# Editing a nanobody against an archaeal PIN domain protein

The target, a PIN domain-containing protein from a Candidatus Bathyarchaeota archaeon: MNGKSVYLDTSSLLKRYLEEKGSQVVDKVYEESEKGNIKAVFSIWNVGEALGVLDRYRRRNLLSSEDFDTAVKGLISESMKMSRLGSMEILPISSTSLVESWLLVLKHQIYVADALQISSSKESQCTLFLGADSKLIQAAIKEKLNAVNIETEPQDAINLLNSV

The starting nanobody: QVQLQESGGGLVQAGGSLRLSCAASGSTSGIKLMGWYRQAPGKEREFVATIVGVDITKYADSVKGRFTISRDNAKNTVYLQMNSLKPEDTAVYYCAVSRRSIVLKISDFAYWGQGTQVTVSS

A model of the two together, with the target as the first chain:
Amino acid sequence: MNGKSVYLDTSSLLKRYLEEKGSQVVDKVYEESEKGNIKAVFSIWNVGEALGVLDRYRRRNLLSSEDFDTAVKGLISESMKMSRLGSMEILPISSTSLVESWLLVLKHQIYVADALQISSSKESQCTLFLGADSKLIQAAIKEKLNAVNIETEPQDAINLLNSV
Amino acid sequence: QVQLQESGGGLVQAGGSLRLSCAASGSTSGIKLMGWYRQAPGKEREFVATIVGVDITKYADSVKGRFTISRDNAKNTVYLQMNSLKPEDTAVYYCAVSRRSIVLKISDFAYWGQGTQVTVSS
């Protein structure tokens, strides 16, 4: 069956392990992926970016070292488990996606990491793009992705997940 | 949707004790963290205590040794035993819960109770 694939940006990915606005949307993604109804998707780049964010929170004393270790362990172990089971796809960085991301930087005036998420989602033909940054979401929409901000429009994201 | 209801607040003399309860109802499966926060008049809401599972606890320095957090997972209820109460403990006490073991900011909790007033007279 052709994939119902949902792309999670780095901020959405982190909401699985840190209680934040929109965490309930991400829980729905993981639940539906484990049931086999959708596939959760993100780039290997998102893993590195998430680790950097968690480390920055620890260095700023927003996370204890123990909570940092818990979040990192959760991210890595759950991602590996779900990828092995076919519930999740962690995309490599292709030359095609990387080059397209440079063009998206210039077109939308976004950071290259954000642009790479858009180009990776397009390459993987994801049917839904979830994020929490309005600038990224607007760029994704302009690139014809079905993108939703899960902090400001969580019910819209839930409705789309139910119809995927 | 989780609903939280605190109880057990009231007026007590300094040195006294109170026990707060917070019962969770609704979609309660998967709750990992339960906690207590308080807000004194004119101040921001502050951390008091959290519990993850049945025995992983954290306390604010100002309450360590005086307050004990516990939970009954069968009843989805968290408790705060407050001993040796001081006038500076006077506040509205709120419970909060999360399906995660980590909450970065107080404002990030999705589920809060209505609060229960604790007043400690000198």
């Amino acid at each position: 069956m052709n994939g119902k694939s949902v792309y999670l940006d780095t901020s959405s990915l982190l909401k699985r392990y840190l209680e934040e606005k929109g965490s309930q949307v991400v829980d729905k993604v993981y639940e539906e992926s484990e049931k086999g109804n959708i596939k959760a998707v993100f780039s290997i780049w998102n893993v590195g970016e998430a680790l950097g964010v968690l480390d920055r929170y620890r260095r700023r004393n927003l996370l204890s070292s123990e909570d940092f270790d818990t979040a990192v362990k959760g991210l890595i172990s759950e991602s590996m488990k779900m990828s092995r089971l076919g519930s999740m796809e962690i995309l490599p960085i292709s030359s095609t996606s990387l080059v397209e991301s440079w063009l998206l930087v210039l077109k939308h005036q976004i950071y290259v990491a954000d642009a790479l998420q858009i180009s990776s989602s397009k390459e993987s033909q994801c049917t839904l793009f979830l994020g929490a940054d309005s600038k990224l979401i607007q760029a994704a929409i302009k690139e014809k992705l079905n993108a939703v901000n899960i902090e400001t429009e969580p019910q819209d994201a839930i409705n789309l997940l139910n119809s995927v | 949707q989780v609903q939280l209801q605190e109880s057990g607040g009231g007026l007590v003399q300094a040195g006294g004790s109170l026990r707060l309860s917070c019962a969770a109802s609704g979609s309660t499966s998967g709750i990992k963290l339960m906690g207590w926060y308080r807000q004194a008049p004119g101040k921001e809401r502050e951390f008091v205590a959290t519990i993850v599972g049945v025995d992983i606890t954290k306390y604010a320095d100002s309450v360590k040794g005086r307050f004990t957090i516990s939970r009954d997972n069968a009843k989805n209820t968290v408790y705060l035993q407050m001993n040796s109460l001081k006038p500076e403990d006077t506040a509205v006490y709120y419970c909060a819960v999360s399906r995660r073991s980590i909450v970065l900011k107080i404002s990030d909790f999705a589920y809060w109770g209505q609060g229960t007033q604790v007043t400690v007279s000198s």

Numbering runs sequentially along each chain, without an antibody scheme. All structures and outcomes here are computed predictions, and real binding may differ.

The site joins the target's K15–E20 stretch, which runs from helix into loop, to nearby helices and a loop carrying L63. The binder approaches mainly through CDR3. Its R100 forms salt bridges with target E19 and D27, S98 hydrogen-bonds to E19, I102 rests on L18, D67 and A71, and L104 on Y57 and L63. From CDR2, K58 pairs with target D67.

Each step swaps binder residues in the template, the best design so far.

## Step 1: V103D and D108P

With V103D and D108P in place, predicted binding is weaker than for the starting design, which remains the template. V103 normally lies against target E19, and D108 against E20. The variant has no reliable placement, perhaps because aspartate repels E19 or proline constrains CDR3.

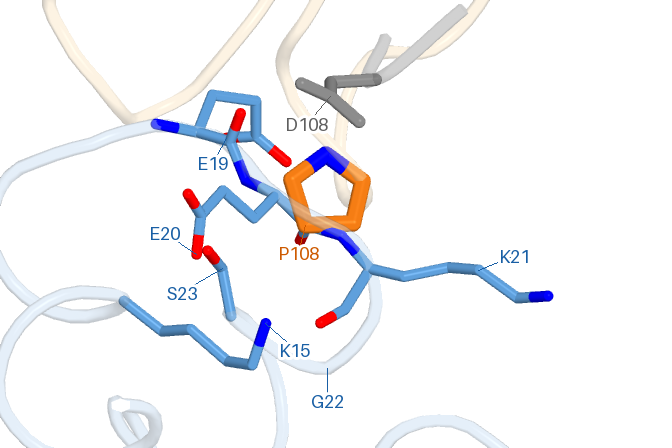
D108P is overlaid on the template's pose near target E19 and E20, with the old side chain gray, the new one orange and target residues blue. Only one of the repeated predictions is pictured each time, with dashes for its possible hydrogen bonds; some don't hold up in repeat predictions, and the text doesn't count them.

## Step 2: R100Q and S101L

Following R100Q and S101L, predicted affinity increases. Glutamine gives up arginine's salt bridges but hydrogen-bonds to target D27 and nestles against R16–E19 and S23. Where serine only grazed target T70, leucine covers T70 and Y17, and binder residues 101 and 102 gain backbone hydrogen bonds to Y17. Closer fit may outweigh the lost charge pairing. Both swaps enter the template.

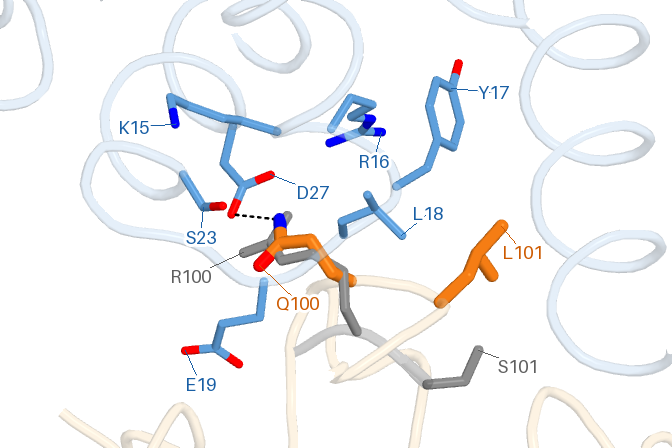
R100Q and S101L are shown with target R16, Y17, E19 and D27.

## Step 3: R99T, L101V and D108N

If the binder takes R99T, L101V and D108N, the complex is expected to form far less readily, so the template stands. No dependable pose emerges. R99 and D108 only skim the target, so one suspect is valine, which may be too short to cover target Y17 and T70.

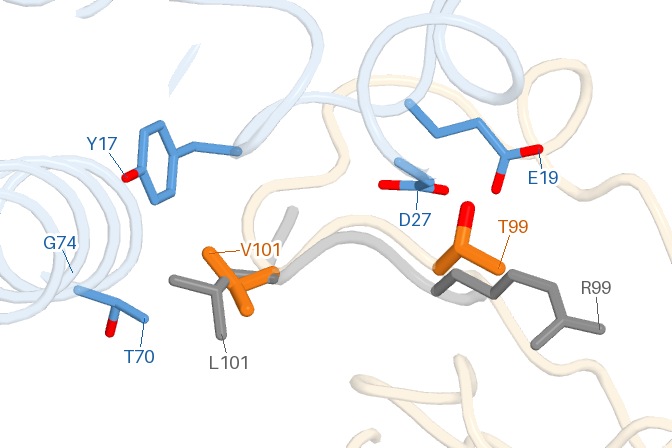
L101V and R99T are overlaid on the template's pose near target Y17, D27 and T70.

## Step 4: K58F, L104Y and F109Y

With K58F, L104Y and F109Y, the modelled binder may well hold the target far less avidly. None is kept, and the new contacts are uncertain. Phenylalanine cannot reproduce K58's salt bridge to target D67, and tyrosine may crowd L104's place against L18, Y57 and L63. F109 has no steady contact to lose.

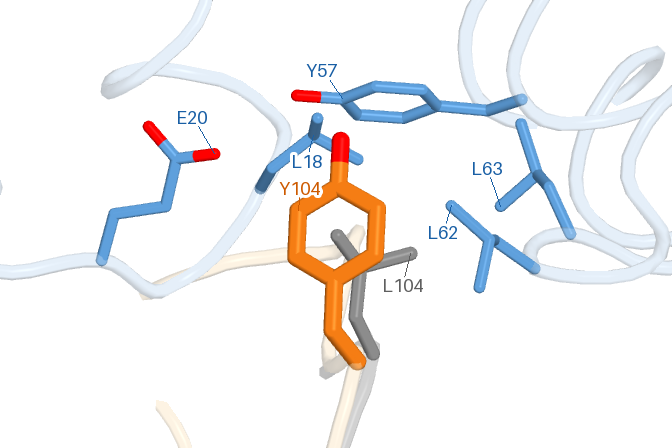
L104Y is overlaid on the template's pose near target L18, Y57 and L63.

## Step 5: K32W, K58H and L104V

The prediction for K32W, K58H and L104V is a much looser complex, so the template stays. Tryptophan removes a positive charge near target R16, but histidine, mostly neutral, is a poor partner for D67, and valine may fall short of Y57 and L63. The model cannot settle on a placement.

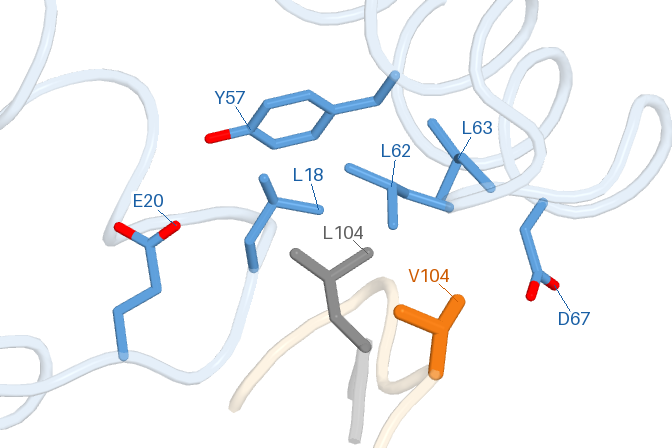
L104V is overlaid on the template's pose beside target L18, Y57 and L63.

## Step 6: K58Q and F109K

With K58Q and F109K in place, computed binding is far weaker, and both are dropped. No trustworthy pose remains. Glutamine is polar but lacks the charge that pairs with target D67. F109 could also matter indirectly, by supporting CDR3.

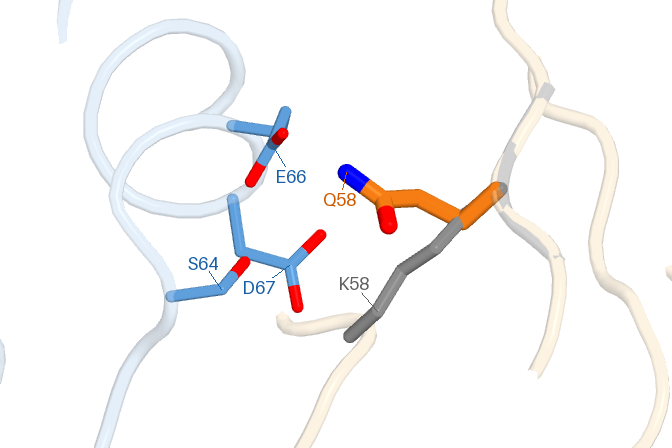
K58Q is overlaid on the template's pose near target S64 and D67.

## Step 7: V103M and L104I

Predicted affinity falls sharply following V103M and L104I, leaving the template unchanged. V103 only brushes target E19, while L104 meets L18, Y57 and L63. Both replacements are hydrophobic, yet the pose becomes uncertain, which suggests that shape matters. Isoleucine, for instance, branches closer to the backbone than leucine.

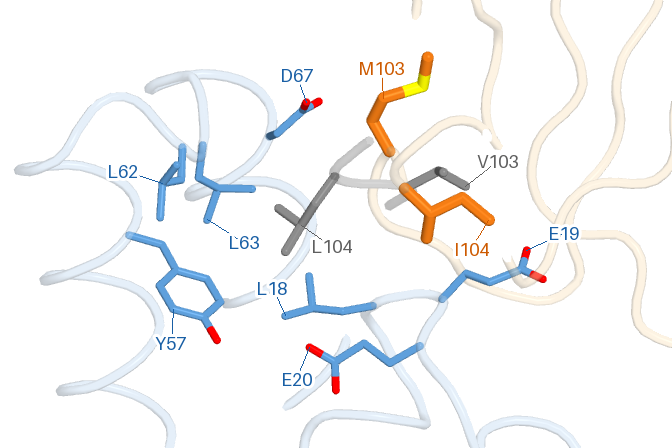
L104I and V103M are overlaid on the template's pose near target E19, Y57 and L63.

## Step 8: K32E, Q100Y and L101S

If the binder takes K32E, Q100Y and L101S, the complex is expected to form much less readily. All are discarded, and no placement is convincing. Glutamate could complement target R16, but tyrosine may not fit Q100's niche beside D27, and serine removes leucine's cover over Y17 and T70.

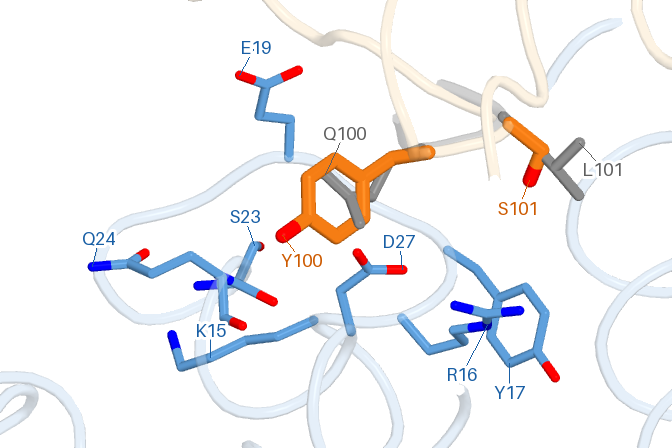
Q100Y and L101S are shown with target R16, Y17, E19 and D27.

## Step 9: K58T and F109I

With K58T and F109I, the binder may well bind far less avidly, according to the model, and the template stands. Threonine is too short and uncharged to replace the salt bridge to target D67. Every variant lacking K58 loses a reliable pose, which implicates that bridge, although none changes K58 alone.

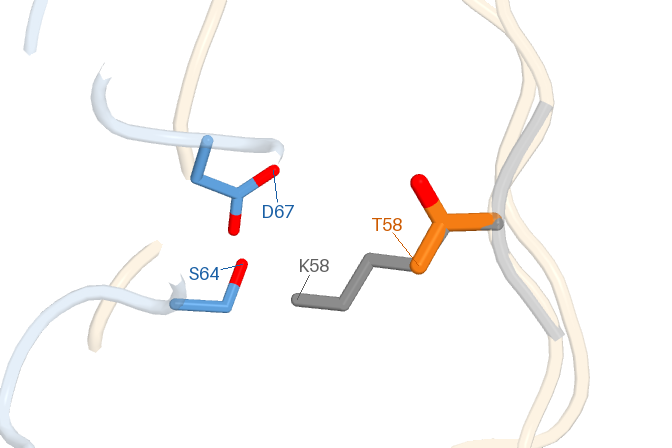
K58T is overlaid on the template's pose near target S64 and D67.

## Step 10: R99K, Q100L and D108N

R99K, Q100L and D108N probably make a much looser complex, the model suggests, and none carries forward. The pose is unresolved. The swaps at 99 and 108 are conservative and peripheral, whereas leucine, though near glutamine in size, cannot hydrogen-bond to target D27.

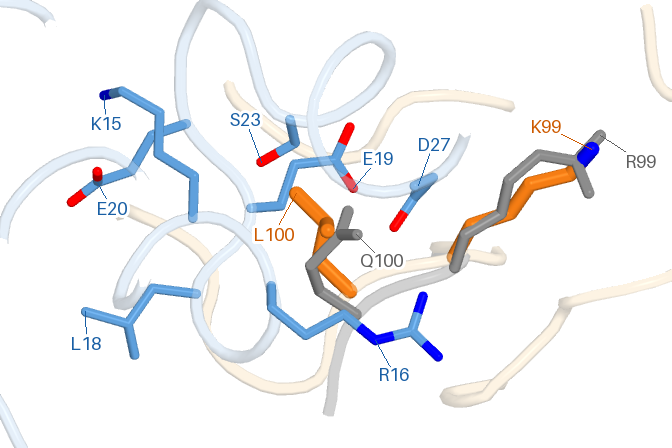
Q100L and R99K are overlaid on the template's pose near target R16, E19 and D27.

## Step 11: I102V, I106V and A110P

With I102V, I106V and A110P in place, predicted binding is stronger, and all three join the template. V102 gives up contact with target T70 but keeps L18, D67 and its backbone bonds to Y17 and E19. Proline packs against target E19, which alanine only grazed, and binder V103 regains contact there. Proline may also stiffen the loop. Residue 106 has no steady contact before or after.

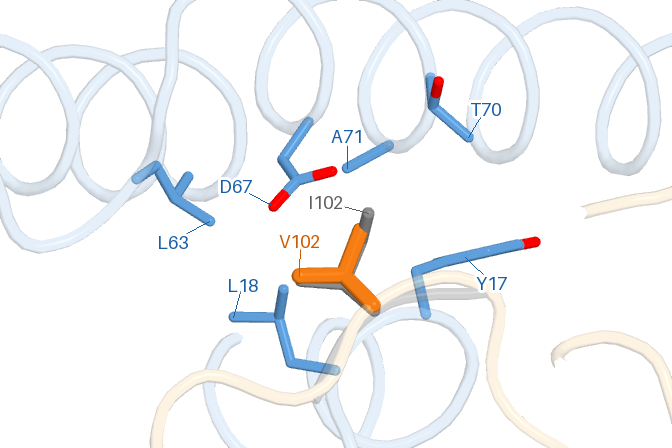
I102V is shown with target Y17, L18, D67 and T70.

## Step 12: S98R, Q100I and P110N

Computed affinity drops steeply following S98R, Q100I and P110N, so the template holds. The variant cannot be placed with confidence. It removes serine's hydrogen bond to target E19, proline's packing there, and glutamine's bonds to D27 and the R16 backbone. Arginine could attract E19 but may be too large.

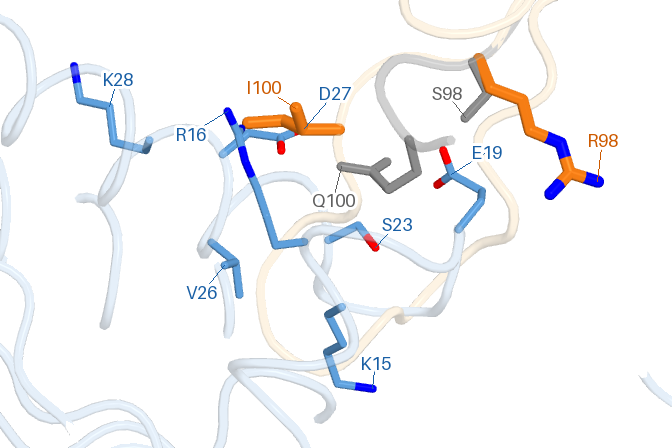
Q100I and S98R are overlaid on the template's pose near target R16, E19 and D27.

## Step 13: V102I and P110A

If the binder takes V102I and P110A, the complex is expected to form less readily, and the template is retained. Isoleucine reaches target T70 again, but alanine makes only glancing contact with E19, and binder Q100 loses S23. Because V106 stays, this reversal suggests that the gain in step 11 depends on V102, P110 or both.

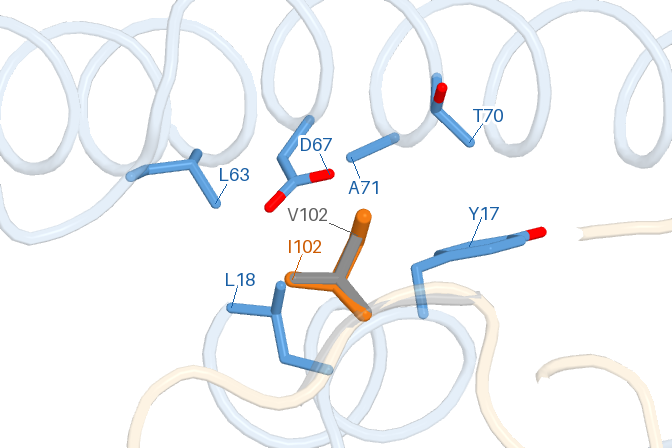
V102I is shown beside target L18, D67 and T70.

## Step 14: V102L and L104P

With V102L and L104P, the modelled binder may well grip far less avidly, and neither is kept. Its position becomes doubtful. Leucine may not suit valine's place against target L18 and D67, while proline shortens the reach toward Y57 and L63 and could bend CDR3.

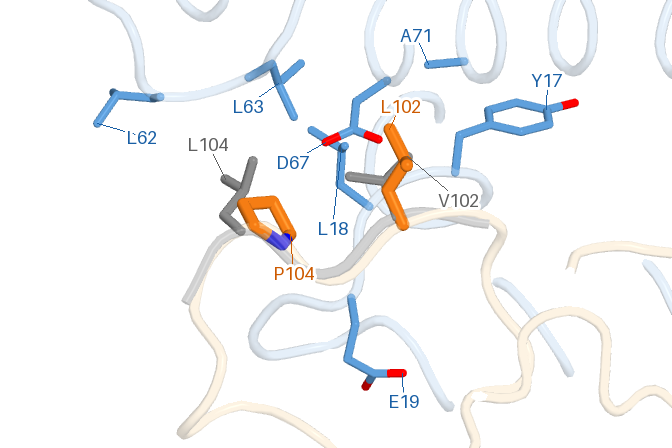
V102L and L104P are shown with target L18, L63 and D67.

## Step 15: S98Y and P110R

The forecast for S98Y and P110R is much looser binding, so the template stays. Both original residues are compact and meet target E19, one by hydrogen bond and one by packing. No credible pose results, perhaps because crowding outweighs arginine's attraction to the glutamate.

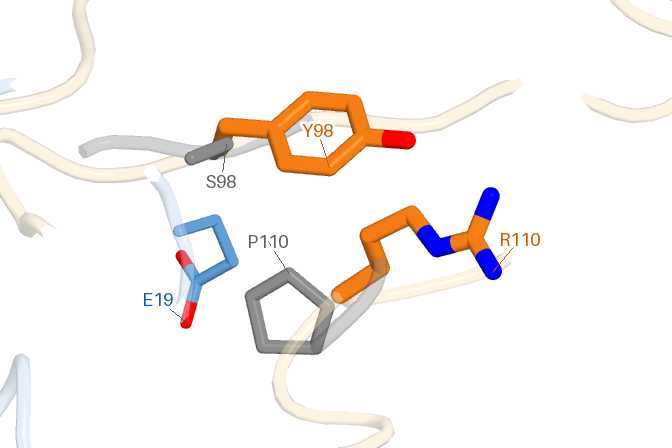
P110R and S98Y are overlaid on the template's pose near target E19.

## Step 16: G30N and K32R

With G30N and K32R in place, predicted binding is stronger, and both enter the template. Lysine merely sat near the like charge of target R16. Arginine shares that drawback, but its flat guanidinium group offers more ways to bond: R32 packs against R16, hydrogen-bonds to its backbone and forms a salt bridge with E78. Binder V52 also gains contact with target T70. Residue 30 makes no steady contact, so R32 is the likelier cause, though it is not tested alone.

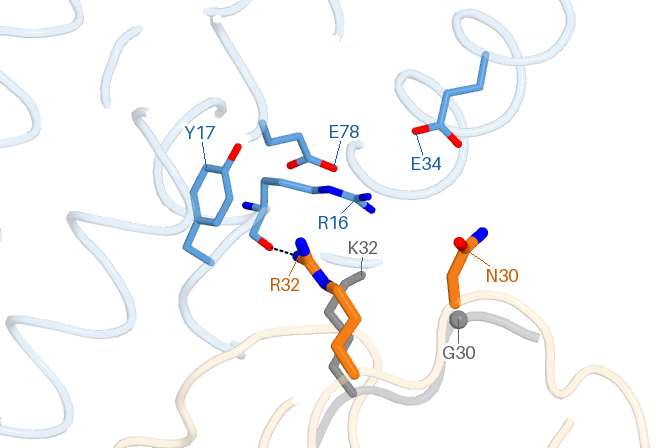
K32R and G30N are shown with target R16, Y17 and E78.

## Step 17: R99Y and V103K

Predicted affinity decreases greatly following R99Y and V103K, and both are rejected. The template's R99 lies against target D27, and V103 against E19. Tyrosine removes a positive charge near one acid while lysine adds one near the other. With no reliable new pose, the contacts leave the cause open.

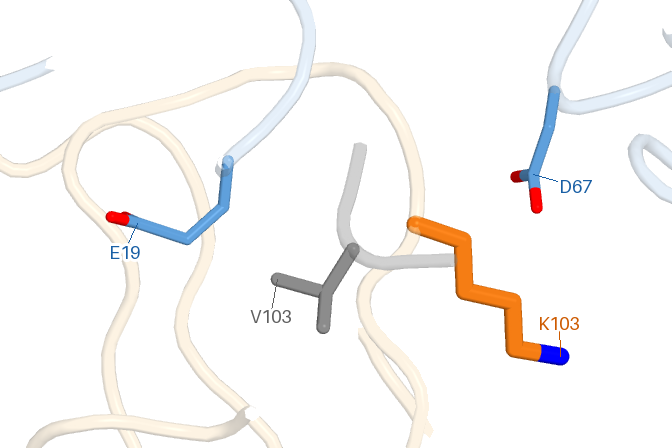
V103K is overlaid on the template's pose near target E19 and D67.

## Step 18: Q100D and V102Y

If the binder takes Q100D and V102Y, the complex is expected to form far less readily, and the template stands. The placement is again uncertain. Aspartate puts negative charge near target E19 and D27, where glutamine donates a hydrogen bond to D27, and tyrosine may overfill valine's space against L18 and D67.

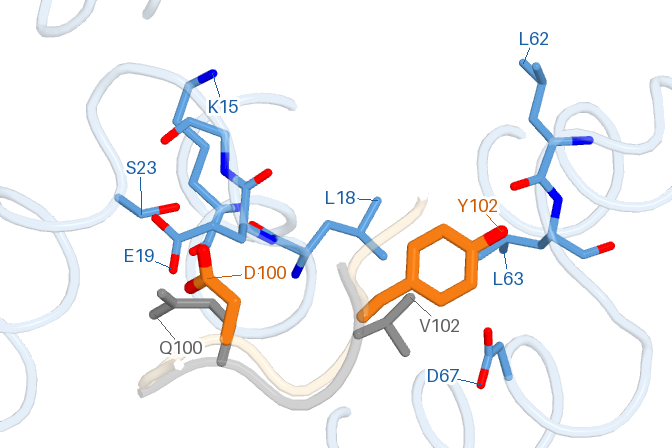
Q100D and V102Y are overlaid on the template's pose near target L18, E19 and D67.

## What this target wants from a binder

The best design comes from step 16 and carries G30N, K32R, R100Q, S101L, I102V, I106V and A110P. Its interface is modelled confidently, and its predicted binding is far better than the starting design's.

The final sequence: QVQLQESGGGLVQAGGSLRLSCAASGSTSNIRLMGWYRQAPGKEREFVATIVGVDITKYADSVKGRFTISRDNAKNTVYLQMNSLKPEDTAVYYCAVSRQLVVLKVSDFPYWGQGTQVTVSS

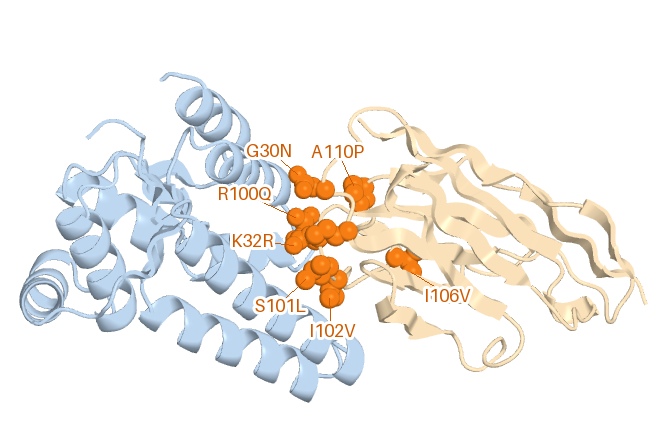
The whole final complex shows the target in pale blue, the binder in pale orange and the side chains changed from the start as orange spheres.

The predictions favor a CDR3 whose backbone pairs with target Y17 and E19 through binder residues 101 and 102. They favor glutamine at 100, bonding to D27, and aliphatic side chains of particular shapes: leucine at 101 over Y17 and T70, valine at 102 against L18, and leucine at 104 on Y57 and L63. Around target E19, they prefer compact S98, V103 and P110. Positive charges flank this core, with binder R32 reaching E78, K58 pairing with D67 and R99 lying against D27.

They disfavor losing the charge at 58, putting hydrophobic or acidic residues at 100, reshaping L104 and crowding E19. Since swaps always come in groups, these preferences are inferences from combinations.